The target was an N-acetyltransferase domain-containing protein from Actinomycetes. Its binding site combined the end of a helix, neighboring strands and several loops, with hydrophobic side chains set among charged ones.

Target sequence: MSGAANRADGGLRVARDADSETLRRWRNHPRVRAVSFTRHEIGPAEHAAWWTAVRADPDRRLLVHEHLGVPCGVVTFSGVTTPDRALAWGFYLDVEGLDARRQLMPAWLALERAAVAYAFDVLGARTLGGETLATNRPVLALHRRLGFAIVRRYERDVDGTPHQVVWTELSRGT

Starting antibody Fv: VH: QITLKESGPTLVKPTQTLTLTCTFSGFLLEESVLPGSWIRQPPGKALEWLALIFFDDVKRNNPSLKSRLTVTKDTSKNQVVLTMTNMDPVDTATYYCARLAYSRKFDYWGQGTLVTVSS VL: DIQMTQSPSSLSTSVGDRVTITCRASQGISKYLAWYQQKPGKAPKLLIYEISSLQSGVASRFSGSGSGTDFTFTISSLQPEDVATYFCQQSYSQTLTFGQGTKLEIK

Modelled complex:
């Protein structure tokens, strides 16, 4: 069984087929959907197509974060094979399960720290960046605490309504 | 306990293709986010990094060896495989597998296998 | 590629002496410098990573320092079991490179 728990690997492990339905359930939680750019509920067929595509794509990574030995979040990376090593990331959490354990903030901080460390210390990223809704102030605050800066602001259409988006970015020290 | 073990031929002739296998124990390659790597050391000389491969088949090869190297994995056997074409006596070396960990360090190494290339 | 140049190439000294080995990178490598010990017939063993951080289970007589392009590995009081070759390694670039090694012997 997995020995990639929350020890030397920061709690990140490879997503397995057995995780797939759990990841769909976490993504479909209303609080996760409310801060996502794809707001509709993801059905099994749509999820299976995504699951197959992301795992076959050499430029993308799909990882599970475990906190205190329990799977509780998802991290995705893209841009892994680009020559400029400018990676993009995204994540979501088991917000319901973590709230029930009173561990949401600790697990969230641990996930972001683990993802940043993996990007720079294992994948060799030069920069790590991602999109965040401008109204998602808790994410922006935590990103700033970890050293991310807002480098772009723009609008995106989400279900026919324009939303302000920020691109936050962290650079490896030169 | 994590261990790595190299296996394969110890003698190859010039122009032949070398295939070496690294078998991991104590962790599963298909679950680990950390890449496996190959490193060689000619007798009395410096270590030379050859290649690494991540769980999802992303690879990095030493550009000095260009198209001679192929690194693959077989997650069902928990193995990483090095293939090196057109062997030459200058390729005589001890070949190690190792794991690249956080902080970009090689934290676990196999015992190594000496490969001699001679006619 | 980033070249790593060690000095001295060999060193013979007495038990209890302080040992200093240097490593120079051909360009800045940030914190991505590690030191390995290799005993005859054995695989390398990681001692120090990120310039100065001691790997778990490694004796406290080993230390590292430096910045930029110039790095130093120190054994504070040489022990008989420290007879080995020592290598630095950079992992700043995608092509990882090692120093040529410093062979340490006891007089």
């Amino acid at each position: 069984m997995s020995g990639a728990a929350n020890r030397a690997d920061g709690g990140l492990r490879v997503a397995r087929d057995a995780d797939s339905e759990t990841l769909r359930r976490w993504r479909n939680h209303p609080r996760v959907r409310a801060v996502s750019f794809t707001r509709h509920e993801i059905g099994p067929a749509e999820h299976a197509a995504w699951w197959t595509a992301v795992r076959a794509d050499p430029d993308r990574r799909l990882l599970v974060h475990e906190h205190l030995g329990v799977p509780c979040g998802v991290v995705t990376f893209s841009g892994v094979t680009t020559p400029d090593r400018a990676l993009a990331w995204g994540f979501y959490l088991d917000v319901e399960g973590l709230d029930a354990r009173r561990q949401l903030m600790p697990a969230w901080l641990a996930l972001e720290r683990a993802a940043v460390a993996y990007a720079f210390d294992v994948l060799g990223a030069r920069t790590l960046g991602g999109e965040t809704l401008a109204t998602n102030r808790p994410v922006l605050a935590l990103h700033r605490r970890l050293g991310f800066a807002i480098v772009r602001r723009y609008e995106r259409d989400v279900d026919g309504t324009p939303h302000q988006v920020v691109w936050t970015e962290l650079s490896r020290g030169t | 306990q994590i261990t790595l073990k190299e296996s394969g031929p110890t003698l190859v002739k010039p122009t032949q293709t070398l295939t070496l296998t690294c078998t991991f124990s104590g962790f599963l390659l298909e679950e680990s986010v950390l890449p496996g790597s190959w490193i060689r050391q000619p007798p009395g000389k410096a270590l030379e990094w050859l290649a690494l491969i991540f769980f999802d088949d992303v690879k990095r090869n030493n550009p000095s060896l260009k198209s001679r190297l192929t690194v693959t994995k077989d997650t069902s056997k928990n193995q990483v495989v090095l293939t090196m074409t057109n062997m030459d006596p200058v390729d005589t070396a001890t070949y190690y597998c190792a794991r690249l960990a956080y902080s970009r360090k090689f934290d676990y190494w196999g015992q190594g296998t000496l490969v001699t290339v001679s006619s | 590629d980033i070249q790593m140049t060690q000095s001295p190439s060999s060193l013979s000294t007495s038990v209890g002496d302080r040992v200093t080995i240097t490593c120079r990178a051909s360009q800045g490598i940030s914190k991505y410098l590690a030191w390995y010990q290799q005993k005859p017939g054995k695989a390398p063993k990681l001692l120090i990573y990120e310039i100065s951080s001691l790997q778990s289970g490694v004796a406290s007589r080993f230390s590292g320092s430096g910045s930029g392009t110039d790095f130093t590995f120190t054994i504070s009081s040489l022990q008989p079991e420290d007879v080995a070759t020592y290598f630095c390694q950079q992992s700043y670039s995608q092509t990882l490179t090692f120093g040529q090694g410093t062979k340490l012997e006891i007089k």

None of these antibodies was made or assayed, so all structures and outcomes are computed. Binder residues carry HC (heavy chain) or LC (light chain), unprefixed residues belong to the target, and numbering is sequential along each chain.

In the starting model, HC Val33 nestled among Leu12, Arg13, Leu63 and Tyr118, while HC Leu34, HC Phe54 and HC Tyr102 gathered around Val122. HC Glu31 and HC Asp56 formed salt bridges with Arg16 and Arg61, respectively. Each step was compared with its parent, the best design up to that point.

## Step 1: HC S103G

HC S103G, in CDR-H3, increased predicted affinity and was carried forward. Serine and glycine both only grazed Asp121, and HC Asp56 stopped packing against Arg61, so the contacts did not explain the gain. Glycine allows backbone angles that other residues find costly, which may have suited this loop.

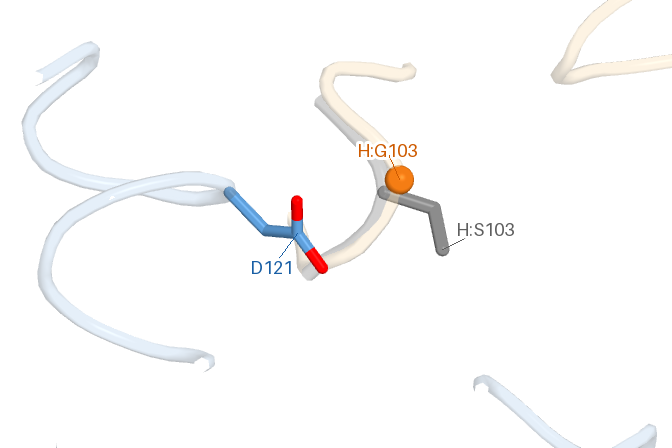
HC S103G beside Asp121, with the old side chain in gray, the new residue in orange and the target in blue. Throughout, dashed lines are the polar contacts of just the one model drawn; the description keeps to bonds found in a majority of the models.

## Step 2: HC G103Y

At the same position, HC G103Y gave a poorer predicted binder. Despite its large ring, tyrosine made no more than glancing contact with Asp121, and neighboring HC Tyr102 lost its packing against Ala8. The loop probably gave up flexibility for nothing in return. Glycine stayed.

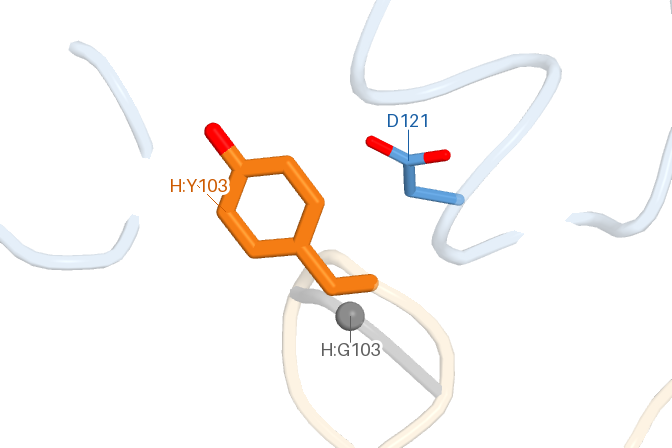
HC G103Y shown with target Asp121.

## Step 3: LC T95P

LC T95P, in CDR-L3, was predicted to stabilize the complex and joined the parent. Neither residue made lasting contact with the target. Elsewhere, HC Arg60 gained a hydrogen bond to the Val80 backbone, and the HC Gly103 backbone gained one to Asp121. HC Glu31 lost its backbone pairing with Val14, and HC Phe55 left Leu63. Proline may have acted indirectly, restricting its loop and adjusting how the heavy chain sat.

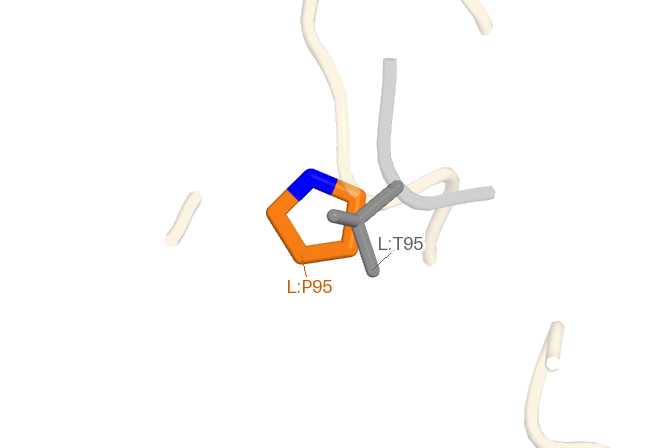
LC T95P, with no target residue near enough to draw.

## Step 4: HC G103F and LC Y32V

Combining HC G103F with the CDR-L1 mutation LC Y32V sharply decreased predicted affinity, and neither was kept. Phenylalanine merely brushed Asp121, without the backbone hydrogen bond glycine had made. Valine lost the tyrosine's light contacts with Phe120, Asp121 and Arg172. HC Phe55 regained Leu63, but HC Tyr102 lost Gly10. Both mutations disturbed the surroundings of Asp121, and this step alone could not apportion the cost.

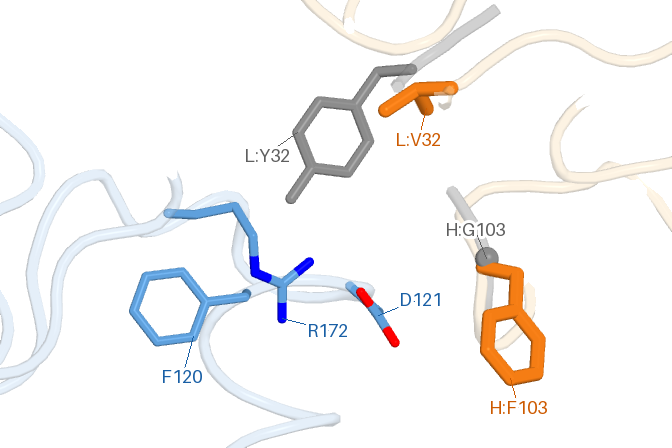
HC G103F and LC Y32V with target Phe120, Asp121 and Arg172.

## Step 5: HC R60Y and LC S93K

HC R60Y in CDR-H2, paired with LC S93K in CDR-L3, was disfavored by the calculation. Arginine had hydrogen-bonded to the backbones of Val80 and Leu123, whereas tyrosine bonded only to Val80. LC position 93 had no stable contact either way. HC Gly103 also lost its bond to Asp121, and HC Tyr102 its contact with Gly10. Arginine's branched donor group plausibly bridged backbone carbonyls better than a hydroxyl, although neither mutation was tried alone. The parent stood.

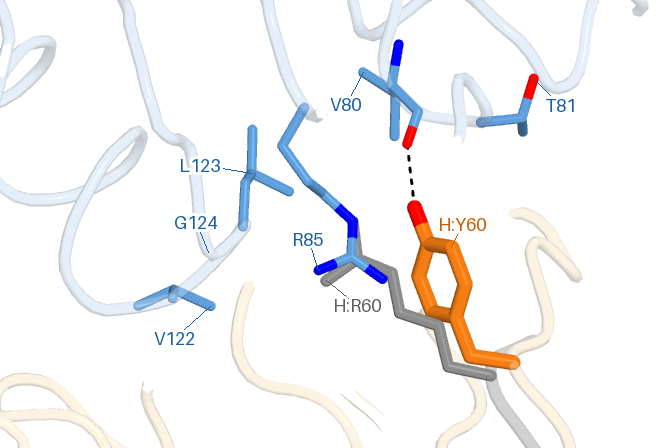
HC R60Y among target residues including Val80, Thr81 and Leu123.

## Step 6: HC L34Y

HC L34Y, in CDR-H1, was predicted to destabilize the complex severely and was dropped. Leucine had rested against Val122, but the tyrosine variant could not be placed reliably, leaving its contacts unknown. A longer, rigid side chain with a polar tip may not have fitted this hydrophobic spot.

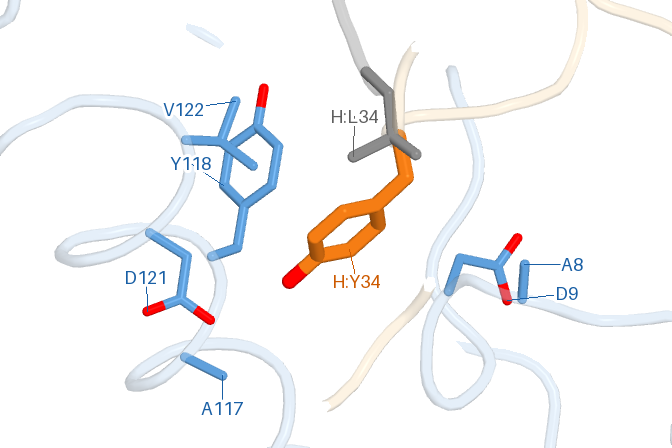
HC L34Y with nearby target residues, including Asp9, Tyr118 and Val122.

## Step 7: LC Y32V

On its own, LC Y32V lowered predicted affinity, so tyrosine remained. Valine packed against Arg172, where the ring had skimmed Phe120, Asp121 and Arg172. HC Arg104 moved its hydrogen bond from the Phe120 backbone to that of Val122, and HC Tyr102 lost Gly10. The ring's broader reach seemed useful. The penalty was smaller than in step 4, which shared this parent, suggesting that HC G103F had added a cost of its own.

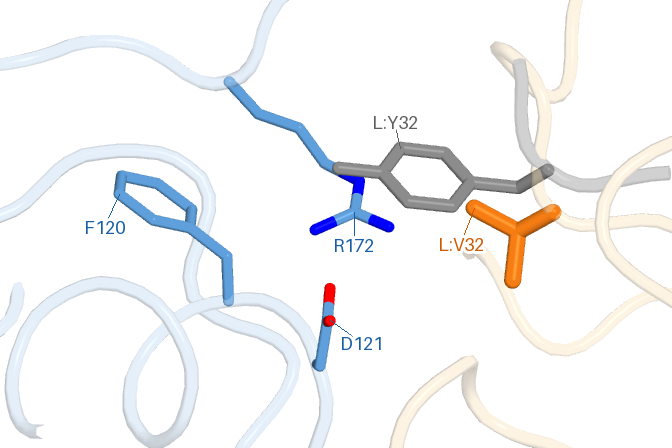
LC Y32V facing target Phe120, Asp121 and Arg172.

## Step 8: HC F55L

The CDR-H2 mutation HC F55L made a poorer predicted binder and was set aside. Leucine preserved the contact with Val14, but the surroundings changed: HC Pro35 replaced HC Leu34 against Val122, HC Tyr102 lost Gly10, and HC Arg104 lost Gly124. An aromatic ring on this strand may have helped seat the other loops.

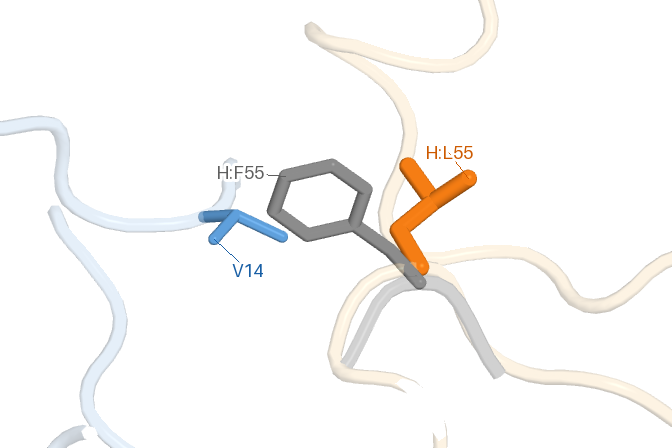
HC F55L next to target Val14.

## Step 9: HC L29I

With HC L29I in CDR-H1, predicted affinity increased, and the variant became the parent. Neither isomer engaged the target consistently, so the contacts offered no explanation. Branching closer to the backbone might have improved the loop's internal packing.

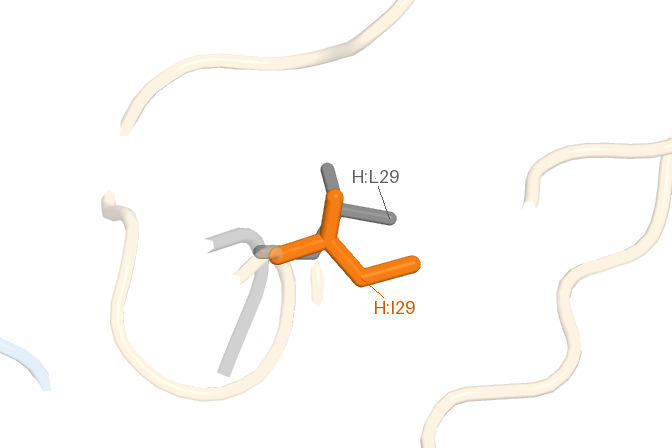
HC L29I, with no target residue within drawing range.

## Step 10: HC V33F

HC V33F, further along CDR-H1, was strongly disfavored by the calculation. Valine had fitted against Asp9, Arg13, Leu63 and Tyr118, with its backbone hydrogen-bonded to Tyr118. The phenylalanine variant gave no dependable binding arrangement. The space between the target's helix and strands was probably too tight for a ring, and valine was retained.

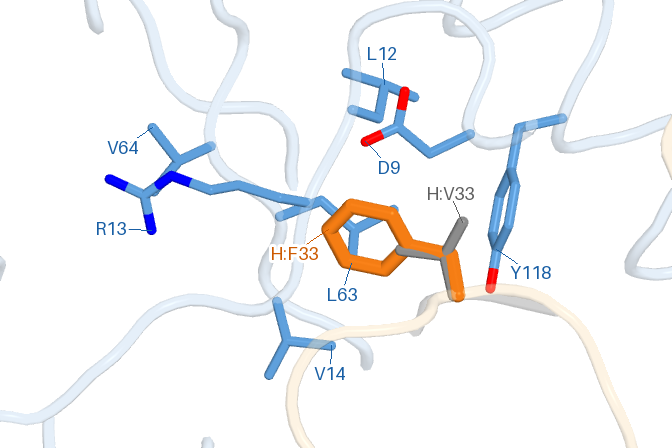
HC V33F laid onto the parent's pose, near target Asp9, Arg13, Leu63 and Tyr118.

## Step 11: HC G26S and LC S91G

Together, HC G26S in CDR-H1 and LC S91G in CDR-L3 produced a better predicted binder, and both were carried forward. HC position 26 lost a faint contact with Met1, while LC position 91 had no persistent contact before or after. In CDR-H3, however, HC Gly103 and HC Arg104 now bonded backbone to backbone with Asp121, replacing the glycine's earlier bond. HC Arg104 also switched from the Phe120 backbone to that of Val122. Better alignment with the helix end may explain the gain, which could not be assigned to either mutation.

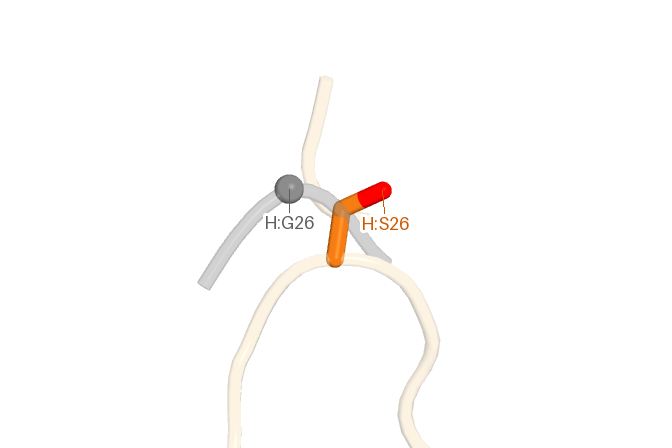
HC G26S, with no target residue close enough to appear.

## Step 12: HC Y102W

HC Y102W, in CDR-H3, decreased predicted affinity and was not kept. Tryptophan still covered Ala117, Tyr118 and Val122, but lost tyrosine's packing against Asp9 and Gly10 and its hydrogen bond to the Asp9 backbone. HC Arg60 also left Pro83. Tyrosine apparently suited both surfaces, offering a ring to the helix and a hydroxyl to the loop.

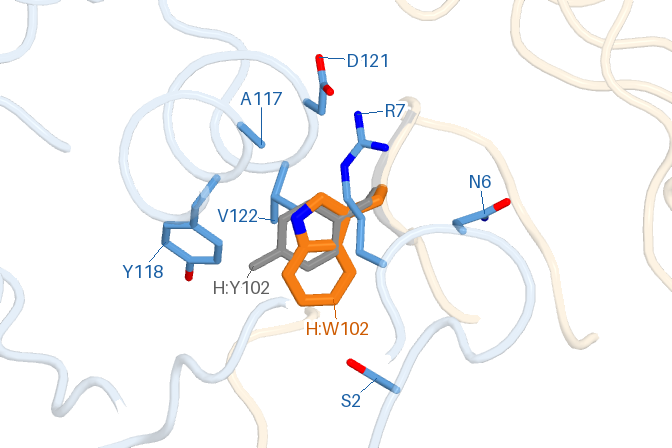
HC Y102W with target residues including Asn6, Ala117, Tyr118 and Val122.

## Step 13: HC G36V

HC G36V, in CDR-H1, left predicted affinity about the same, and the parent kept glycine. Neither residue held a contact with the target. HC Val58 picked up Pro58 and Thr81 while HC Arg60 lost Pro83, changes that may have offset each other.

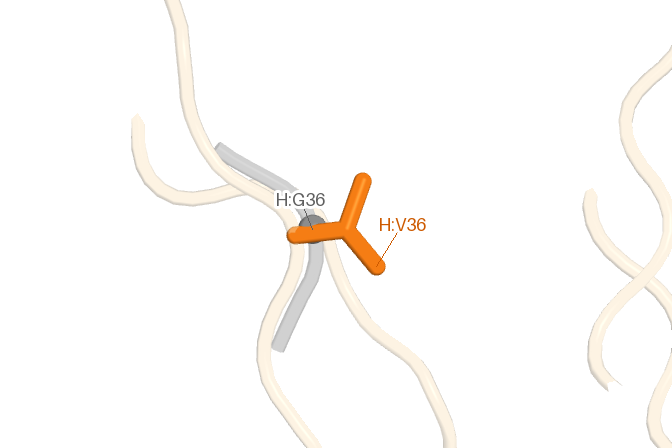
HC G36V, with no target residue nearby to show.

## Step 14: HC V58W

In CDR-H2, HC V58W was predicted to destabilize the complex, so valine stayed. Valine had packed only against Val80. Tryptophan added Arg61, Leu123 and a hydrogen bond to the Val80 backbone, and HC Val33 gained Leu12. However, HC Arg60 lost Pro83 and its bond to the Leu123 backbone. The bulky indole may have cost more by displacing that neighbor than its new contacts returned.

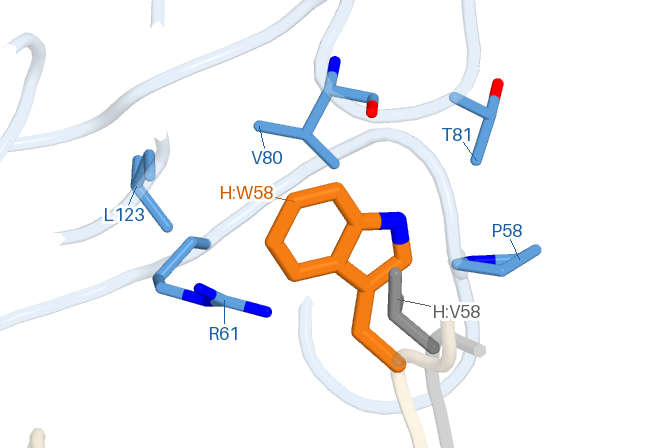
HC V58W among target Pro58, Arg61, Val80, Thr81 and Leu123.

## Step 15: HC G103P

HC G103P was disfavored by the calculation, leaving glycine in CDR-H3. Proline packed against Asp121 but lost the backbone hydrogen bond to it. HC Arg60 lost Pro83, and neither new packing elsewhere nor relief of the like-charge contact between LC Glu50 and Asp121 made up the difference. Proline lacks an amide hydrogen and constrains the backbone. Together with the serine and aromatic variants, this suggested a need for a minimal, flexible residue.

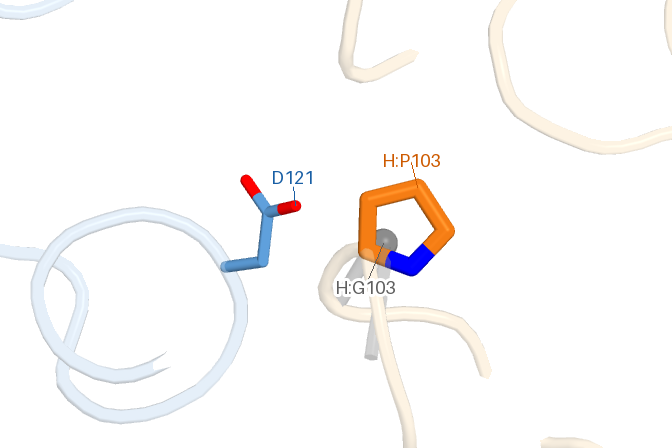
HC G103P alongside target Asp121.

## Step 16: HC F54H and LC Y92I

HC F54H in CDR-H2 and LC Y92I in CDR-L3 gave a far poorer predicted binder, and both were discarded. Histidine kept Val122 but lost phenylalanine's contacts with Arg61 and Leu123. Isoleucine scarcely reached Arg172, where tyrosine had supplied packing and a backbone hydrogen bond. The antibody moved on the target: HC Glu31 regained Val14 and Arg16, while HC Val33 lost its bond to Tyr118, HC Leu34 left Val122 and HC Phe55 left Val14. Both original rings may have anchored the pose, but their effects were not separated.

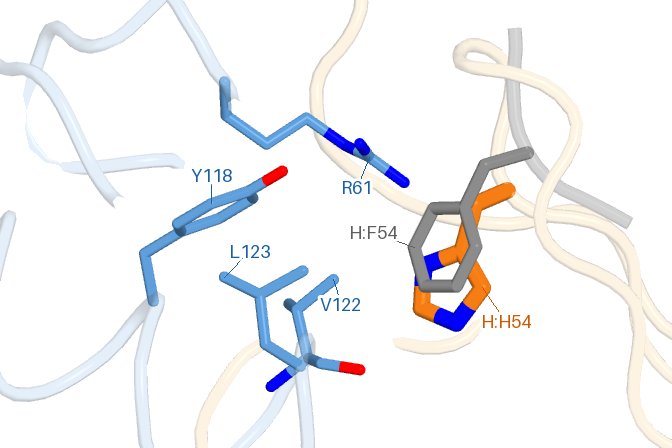
HC F54H with target Arg61, Tyr118, Val122 and Leu123.

## Step 17: HC F55Y

HC F55Y was essentially neutral in the calculation, and phenylalanine stayed. Both rings lay against Val14 and Arg61. Given the result with leucine, this CDR-H2 position seemed to value an aromatic ring while being indifferent to the hydroxyl.

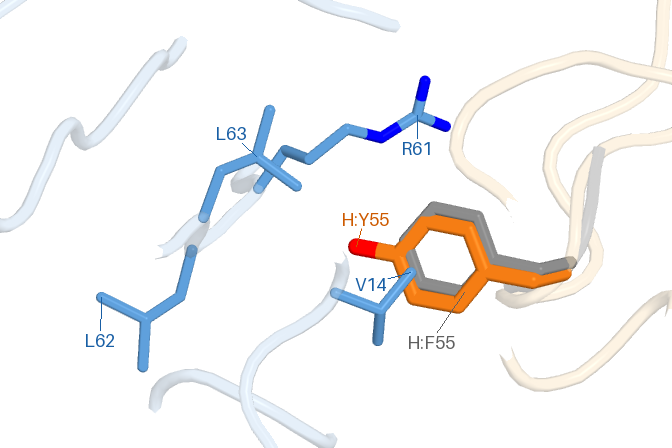
HC F55Y near target Val14, Arg61, Leu62 and Leu63.

## The resulting design

The best design was the variant from step 11, carrying HC G26S, HC L29I, HC S103G, LC S91G and LC T95P. It was a far better predicted binder than the start, with a confidently modelled interface.

Its sequence: VH: QITLKESGPTLVKPTQTLTLTCTFSSFLIEESVLPGSWIRQPPGKALEWLALIFFDDVKRNNPSLKSRLTVTKDTSKNQVVLTMTNMDPVDTATYYCARLAYGRKFDYWGQGTLVTVSS VL: DIQMTQSPSSLSTSVGDRVTITCRASQGISKYLAWYQQKPGKAPKLLIYEISSLQSGVASRFSGSGSGTDFTFTISSLQPEDVATYFCQQGYSQPLTFGQGTKLEIK

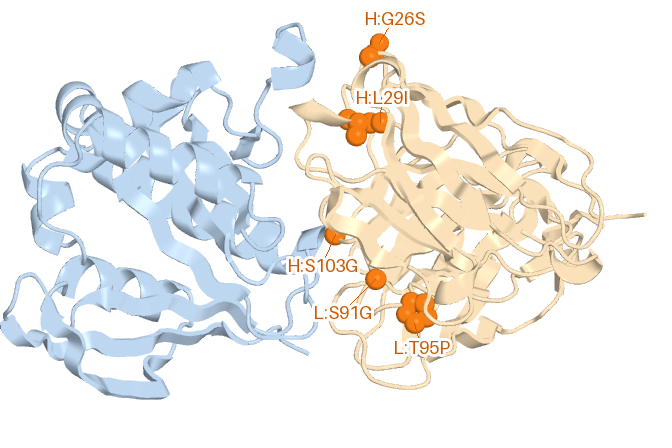
The whole final complex, with the target in pale blue, the binder in pale orange and side chains that differ from the start as orange spheres.

Against this target, the predictions favored compact aliphatic residues at HC 33 and HC 34, beside Tyr118 and Val122. Around them sat aromatic rings: HC Phe54 over Val122 and Leu123, phenylalanine or tyrosine at HC 55, and HC Tyr102 linking the helix to the Asp9 loop. LC Tyr32 and LC Tyr92 covered Arg172. The favored polar contacts leaned on the target's backbone, with HC Arg60 bridging Val80 and Leu123, and HC Gly103 and HC Arg104 pairing with Asp121. HC Asp56 and LC Lys31 added salt bridges to Arg61 and Asp121, respectively.

Predicted gains came from modest changes at loop positions with little or no direct contact. The calculations favored keeping the contacting rings and HC Arg60, and avoiding bulky aromatics at HC 33, HC 34 and HC 58, tryptophan at HC 102, and any of the tried alternatives to glycine at HC 103.